The site on this DUF2442 domain-containing protein from Gammaproteobacteria poses a mixed chemical problem. Aromatic rings lie beside acidic side chains across its strands, loops and a helical stretch, so a binder must cover nonpolar surface without leaving the neighbouring charges buried and unpaired. Every structure and binding outcome here was predicted from a model of the complex, and none was measured.

Target sequence: MRIAQVIPRKGGFLHIVAEDGRCGIFDVRPYLESPAFRPLEDWEAFSRIYNGGYFVEWQCGADLSADTMEARWEKDATCAAAPDKTVQRTAS

Starting minibinder, 67 residues: SELRRKFKEKVYGRLKEKYPNNRPSFPDFFPKLKEKVGKMSDEEFEKILEGGDEAIDEFIKEILKEL

Here is the predicted structure of the unmutated complex.
Amino acid sequence: MRIAQVIPRKGGFLHIVAEDGRCGIFDVRPYLESPAFRPLEDWEAFSRIYNGGYFVEWQCGADLSADTMEARWEKDATCAAAPDKTVQRTAS
Amino acid sequence: SELRRKFKEKVYGRLKEKYPNNRPSFPDFFPKLKEKVGKMSDEEFEKILEGGDEAIDEFIKEILKEL
């Protein structure tokens, strides 16, 4: 999944829009137990996020791959549907 | 800082293009990329970017050798 837009939301969530039009909400809260992610409990730190295309990176140094987020995000059916439903079965 | 972020984006994007099926995982590759980028001057970034995809591919190969 290549990320078109990442929008940080209060409460520890990311709204992710993929370049293919899919979107969803990713819950960052489970990661906050890790030392690298702990600074993200603060909204200002959480909001300083950068789109790296196939990953996101926070100014504090925490990072997440787009593949990790796609595997666990809660998909939002109201976003533009991805038209590709052919026999594409890639590794997860 | 912005140059470093854009460079990492370009390198990782190229890795996925060149190695669509047989590449290291993000947790294995990205820390080494961050380490190398953290040691580079702006002139070094510009030189690699001027060399285009071929120069980026060589940079990726160096990381892969170190994994």

On the binder's first helix, Arg5 lay against target Tyr50 and Tyr12 against target Tyr54 and Phe55, while Lys8, Glu9 and Lys16 formed salt bridges with target Glu57, Arg2 and Asp67, respectively. Its second helix placed Phe26, Phe30 and Lys34 around target Asp63.

## Mutant 1: both helices and their connecting loop

Glu9→Gln + Arg23→Lys + Phe30→Tyr + Lys34→Ser gave a large predicted loss. No reliable bound arrangement emerged, so the new contacts were unknown. Removing the charges that had paired with target Arg2 and Asp63 may have mattered, but no single change could be blamed. The starting design was kept.

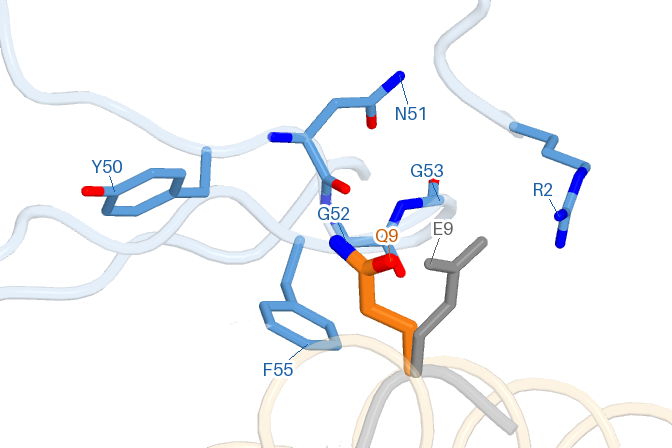
Glu9→Gln overlaid on the earlier pose, with the old side chain gray, the new one orange and target residues, including Arg2 and Gly52, blue. Dashes in these pictures mark polar contacts in a single prediction; a bond that most other predictions lack is treated as absent in the text.

## Mutant 2: positions 23 and 30

With just Arg23→Lys + Phe30→Tyr, predicted binding was stronger. Tyr30 preserved the ring's contacts with target Phe55 and Asp63 and added a hydrogen bond to target Glu57. In the binder's loop, Arg23 had only grazed target Asp67, and Lys23 made no lasting contact. The new hydroxyl was the likelier cause, though it was not tested alone. This became the best design so far.

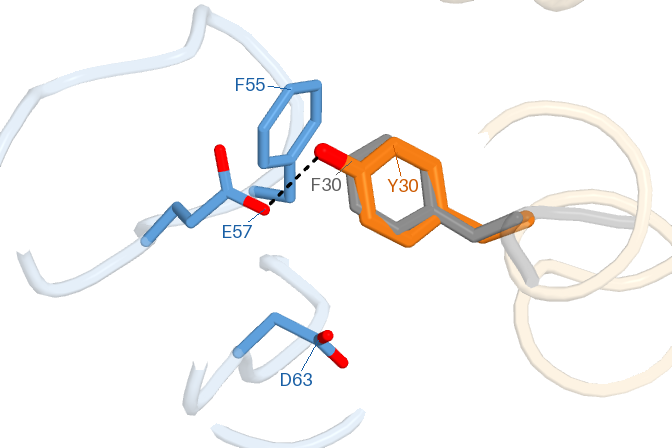
Phe30→Tyr with target Phe55, Glu57 and Asp63.

## Mutant 3: a hydroxyl at position 26

The Phe26→Tyr mutant was predicted to bind far more weakly. Phe26 had nestled against target Phe55, Asp63, Leu64 and Ser65, whereas the mutant could not be placed with confidence. That strand surface may have offered neither room nor a partner for a hydroxyl.

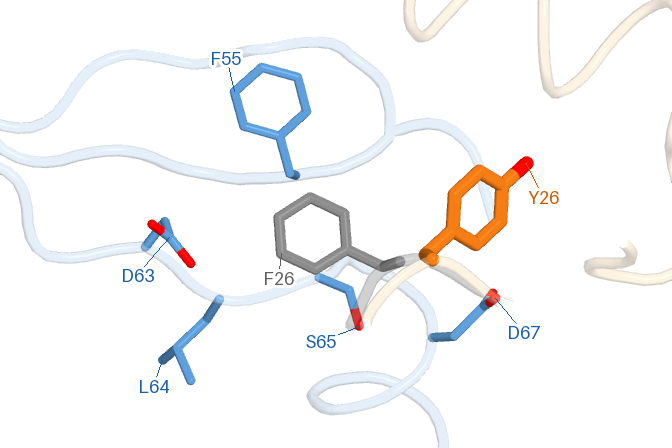
Phe26→Tyr overlaid on the earlier pose, near target Phe55, Asp63, Leu64 and Ser65.

## Mutant 4: an amide at position 9

Glu9→Gln alone brought a large predicted loss. In the best design so far, Glu9 touched target Gly52 without its original salt bridge to target Arg2, and Gln9 touched the same glycine. The contacts therefore did not explain the loss, although the missing negative charge may have contributed.

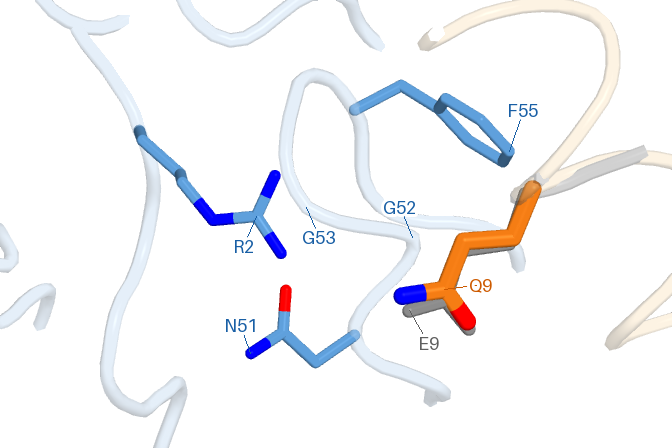
Glu9→Gln beside target Arg2, Gly52 and Phe55.

## Mutant 5: positions 5, 26, 27 and 65

Predicted binding was weaker with Arg5→Lys + Phe26→Tyr + Pro27→Ile + Lys65→Ala. The binder shifted: Tyr26 left the strand surface for target Asp67, and Ile27 reached target Asp67 and Thr68, where proline had made no lasting contact. Lys5 still leaned on target Tyr50, and binder position 65 stayed out of the interface.

Binder Arg4 gained a salt bridge to target Glu57, and Lys8 reached target Phe55 and Asp63. However, binder Tyr12 lost target Phe55, and Tyr30 and Lys34 lost their hydrogen bonds to target Glu57 and the Gly61 backbone. The gains apparently fell short of these costs.

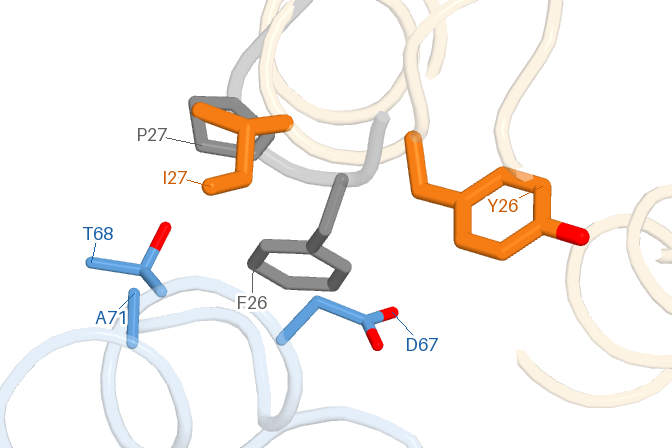
Phe26→Tyr + Pro27→Ile near target Asp67, Thr68 and Ala71, with the old binder overlaid on the new pose.

## Mutant 6: methionine at position 26

Phe26→Met weakened predicted binding sharply, and the complex had no dependable pose. Methionine is nonpolar but flexible, and probably could not reproduce the fit of a flat ring against target Phe55 and the strand from Asp63 to Ser65.

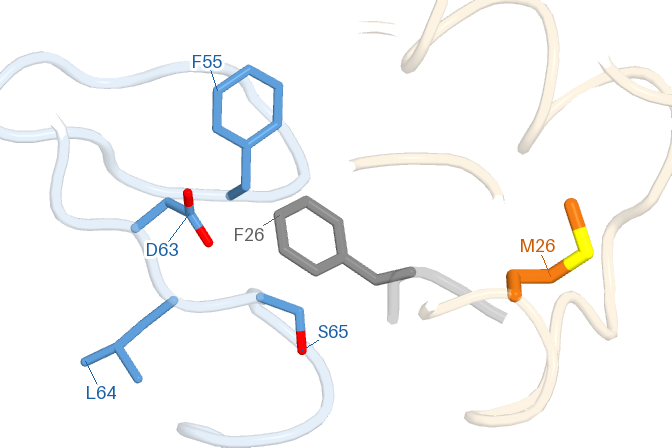
Phe26→Met overlaid on the earlier pose, with target Phe55, Asp63, Leu64 and Ser65.

## Mutant 7: changes across three helices

Lys10→Leu + Phe26→Tyr + Pro31→Asp + Phe45→Lys produced a large predicted loss and left the binder's placement uncertain. Of the replaced residues, only Phe26 had steadily touched the target. Tyr26 alone had done similar harm, though exchanging nonpolar Phe45 for a charge might also have disturbed the binder's fold.

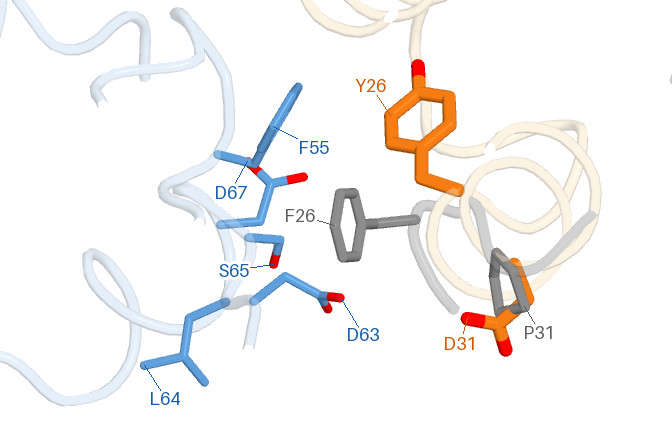
Phe26→Tyr + Pro31→Asp overlaid on the earlier pose, with target Phe55, Asp63 and Asp67.

## Mutant 8: positions 9 and 27

The Glu9→Gln + Pro27→Ile mutant was predicted to bind more weakly. Gln9 rested on target Gly52 as glutamate had, and neither proline nor isoleucine at binder position 27 held a target contact. The contacts left the loss unexplained, but Ile27 evidently did not reach the target in every setting.

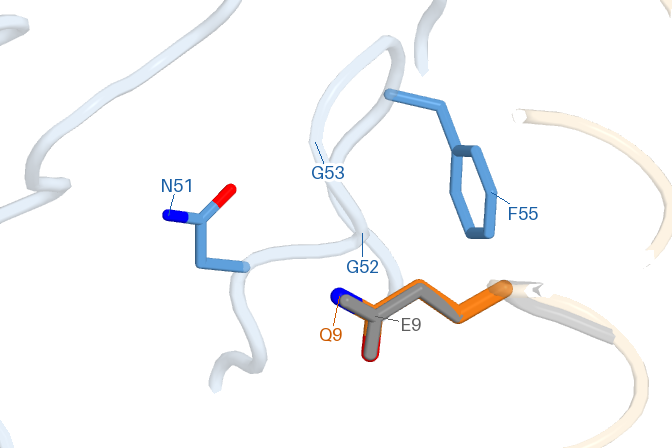
Glu9→Gln near target Gly52 and Phe55, with the old binder overlaid on the new pose.

## Mutant 9: the loop and second helix

Asn22→Leu + Phe26→Tyr + Tyr30→His + Lys32→Arg made predicted binding much weaker. The binder moved, again taking Tyr26 to target Asp67. His30 hydrogen-bonded to target Asp63 and touched Ser65, but lacked tyrosine's contacts with target Phe55 and Glu57. Leu22 lost a glancing contact with target Asp67, and binder position 32 remained uninvolved.

Binder Arg5 and Lys8 picked up target Glu57 and Phe55, respectively, while Lys34 released the target's Gly61 backbone. The smaller ring at position 30 may have covered the site poorly, although its effect was not isolated.

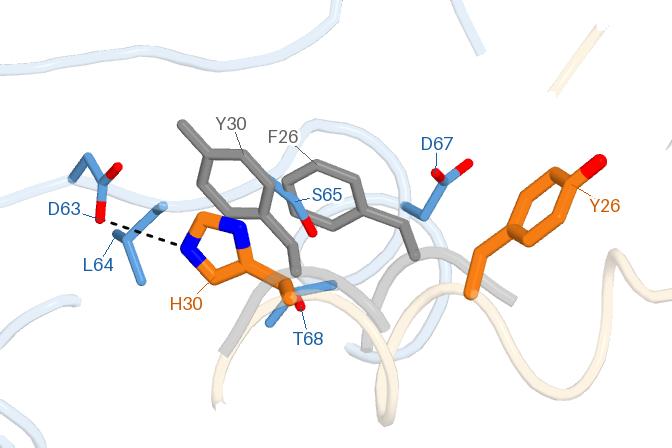
Tyr30→His + Phe26→Tyr near target Asp63, Ser65 and Asp67, with the old binder overlaid on the new pose.

## Mutant 10: shorter side chains

Arg5→Ala + Lys8→Gln + Glu9→Asp + Phe26→Ala led to a large predicted loss, with no trustworthy pose. The original residues had engaged target Tyr50, Glu57, Gly52 and the strand surface, respectively. Stripping packing surface and a salt bridge together probably left too little to anchor the binder.

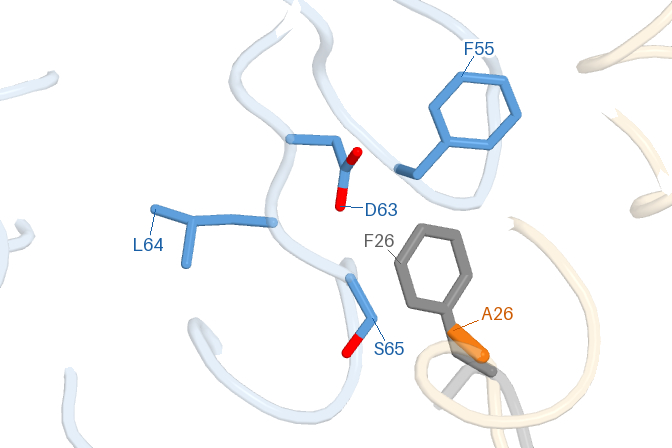
Phe26→Ala overlaid on the earlier pose, facing target Phe55, Asp63, Leu64 and Ser65.

## Mutant 11: positions 12, 26, 27 and 65

The Tyr12→Met + Phe26→Tyr + Pro27→Ile + Lys65→Ala mutant was predicted to bind more tightly, and replaced mutant 2 as the best design so far. The pose shifted, bringing Tyr26 onto target Asp67 and Ile27 onto target Asp67 and Thr68. Met12 kept target Tyr54 but gave up Phe55, which binder Lys8 now touched. Binder Arg4 and Arg5 gained salt bridges to target Glu57, while the hydrogen bonds from Tyr30 to that acid and from Lys34 to target Gly61 disappeared. Ala65 made no lasting contact.

Mutant 5 had shared three of these changes, so the difference lay in introducing Met12, retaining Arg5, or both. Flexible methionine may have suited the shifted pose, and arginine may have reached the acid more readily than lysine.

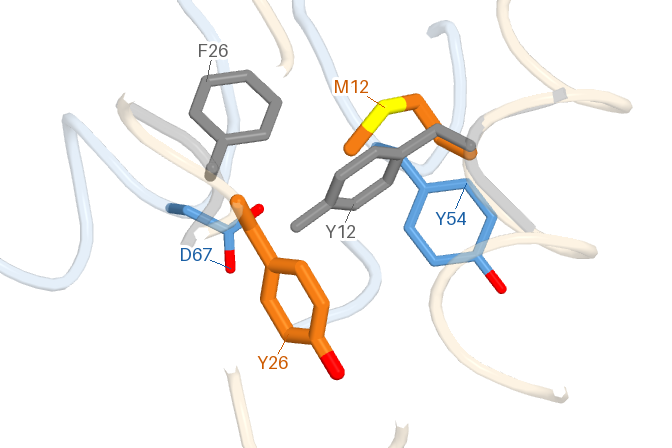
Phe26→Tyr + Tyr12→Met near target Tyr54 and Asp67, with the old binder overlaid on the new pose.

## Mutant 12: valine at position 16

Lys16→Val caused a large predicted loss. Valine still touched target Tyr54 but, being short and uncharged, could not keep the salt bridge to target Asp67. Binder Glu9 also lost target Arg2 and Tyr54 and settled against Phe55, suggesting that Lys16 had helped position the whole first helix.

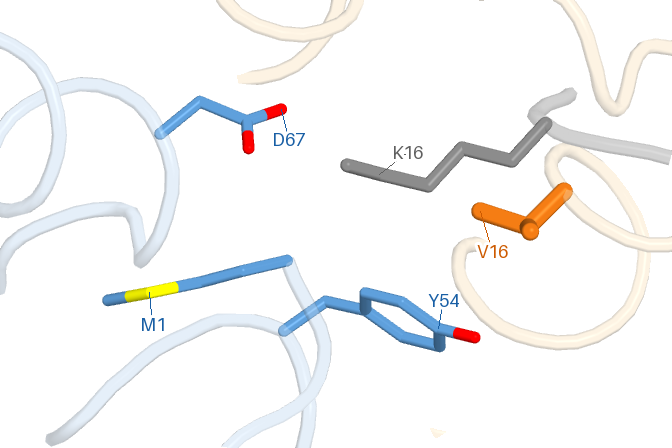
Lys16→Val with target Met1, Tyr54 and Asp67.

## Mutant 13: position 9 in the shifted pose

With Glu9→Gln, predicted binding was weaker. Glu9 had paired with target Arg2 and touched Gly52 and Tyr54. Gln9 instead hydrogen-bonded to the target's Gly52 backbone and lay against Gly52 and Phe55. Since glutamine had also hurt when there was no salt bridge to lose, a broader preference for negative charge here seemed plausible.

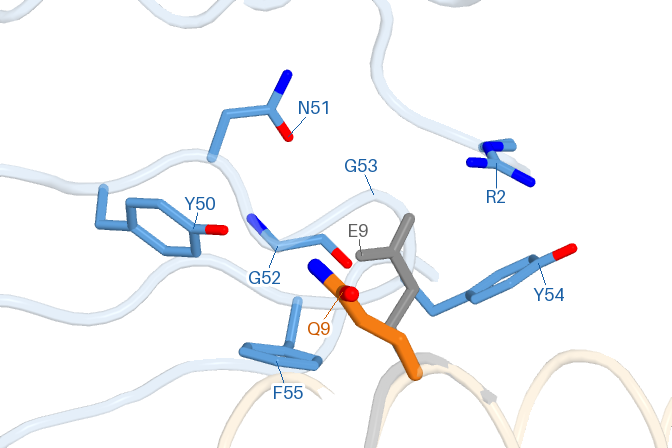
Glu9→Gln among target Arg2, Gly52, Tyr54 and Phe55.

## Mutant 14: asparagine at position 30

The Tyr30→Asn mutant was predicted to bind far more weakly and had no well-defined pose. Tyr30 had covered target Phe55, Asp63 and Ser65 while hydrogen-bonding to Asp63. Asparagine can form hydrogen bonds too, but presumably lacked the ring's reach and surface.

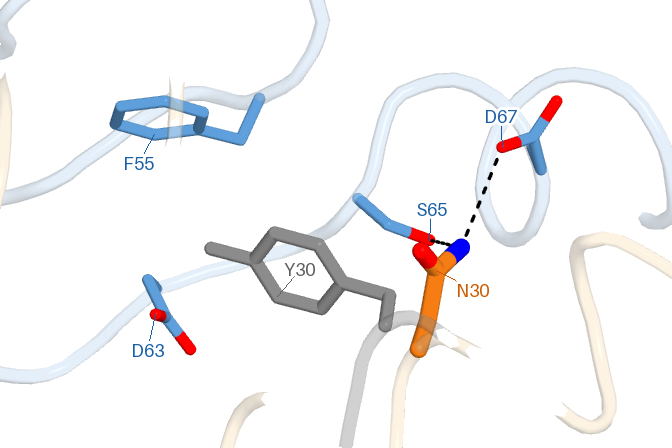
Tyr30→Asn with target Phe55, Asp63, Ser65 and Asp67.

## Mutant 15: serine at position 34

Lys34→Ser gave a predicted gain and was carried forward into the best design so far. Lysine's packing and salt bridge with target Asp63 gave way to a hydrogen bond from serine. With binder Lys8 and Tyr30 also engaging that acid, a small neutral donor may have fitted better than another long cation. The same change had been part of mutant 1, in different company and before the pose shifted.

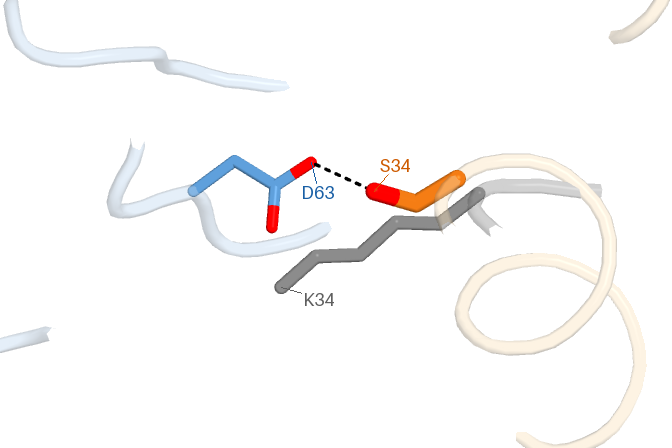
Lys34→Ser beside target Asp63.

## Mutant 16: a methyl group at position 38

Gly38→Ala left predicted binding about the same and was not kept. Alanine generally favors helices more than glycine does, but neither residue steadily touched the target from this part of the second helix.

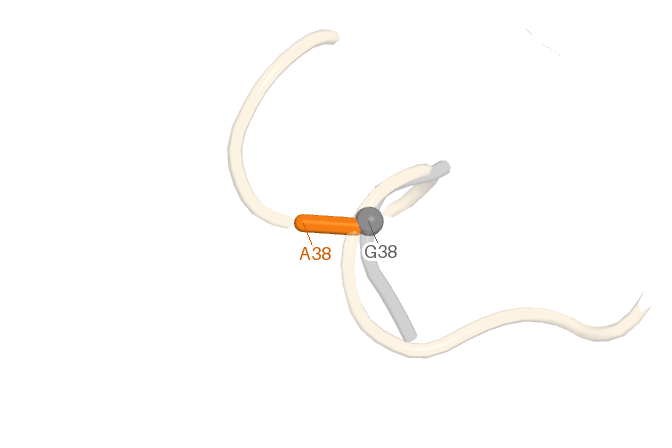
Gly38→Ala, with no target residue near enough to draw.

## What the predictions favored

Mutant 15 was the best overall, predicted to bind far more tightly than the start and with a confidently modeled interface. It carried Tyr12→Met + Arg23→Lys + Phe26→Tyr + Pro27→Ile + Phe30→Tyr + Lys34→Ser + Lys65→Ala.

Final sequence: SELRRKFKEKVMGRLKEKYPNNKPSYIDFYPKLSEKVGKMSDEEFEKILEGGDEAIDEFIKEILAEL

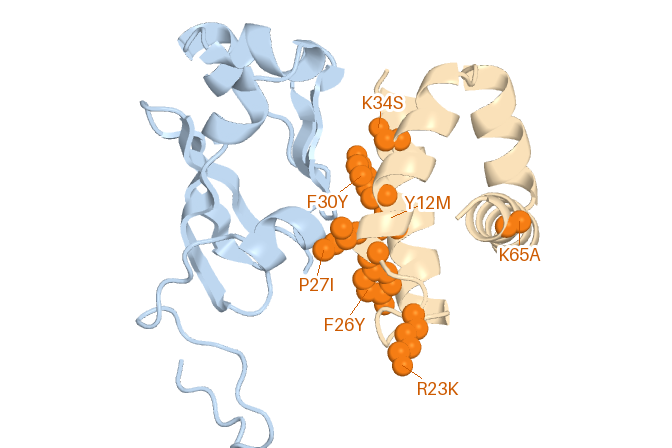
The final complex, with the target pale blue, the binder pale orange and side chains that differ from the start as orange spheres.

The predictions favored a first helix with complementary charges: binder Arg4, Arg5 and Lys8 facing target Glu57, Lys16 facing target Asp67, and Glu9 facing target Arg2. Long side chains, including Met12, also covered target Tyr50, Tyr54 and Phe55. Of these binder positions, only 9 and 16 were tested singly.

On the second helix, they favored a hydrogen-bonding aromatic ring at position 30 and, in the final pose, a small donor at 34, both directed at target Asp63. Binder position 26 depended on the pose. Phenylalanine suited the original strand contact, while tyrosine featured in a predicted gain only alongside Met12, Ile27 and Ala65, with Tyr26 and Ile27 resting on the target's helix. The changes to avoid were neutralizing binder positions 9 or 16, shrinking the ring at 30, and replacing Phe26 in isolation.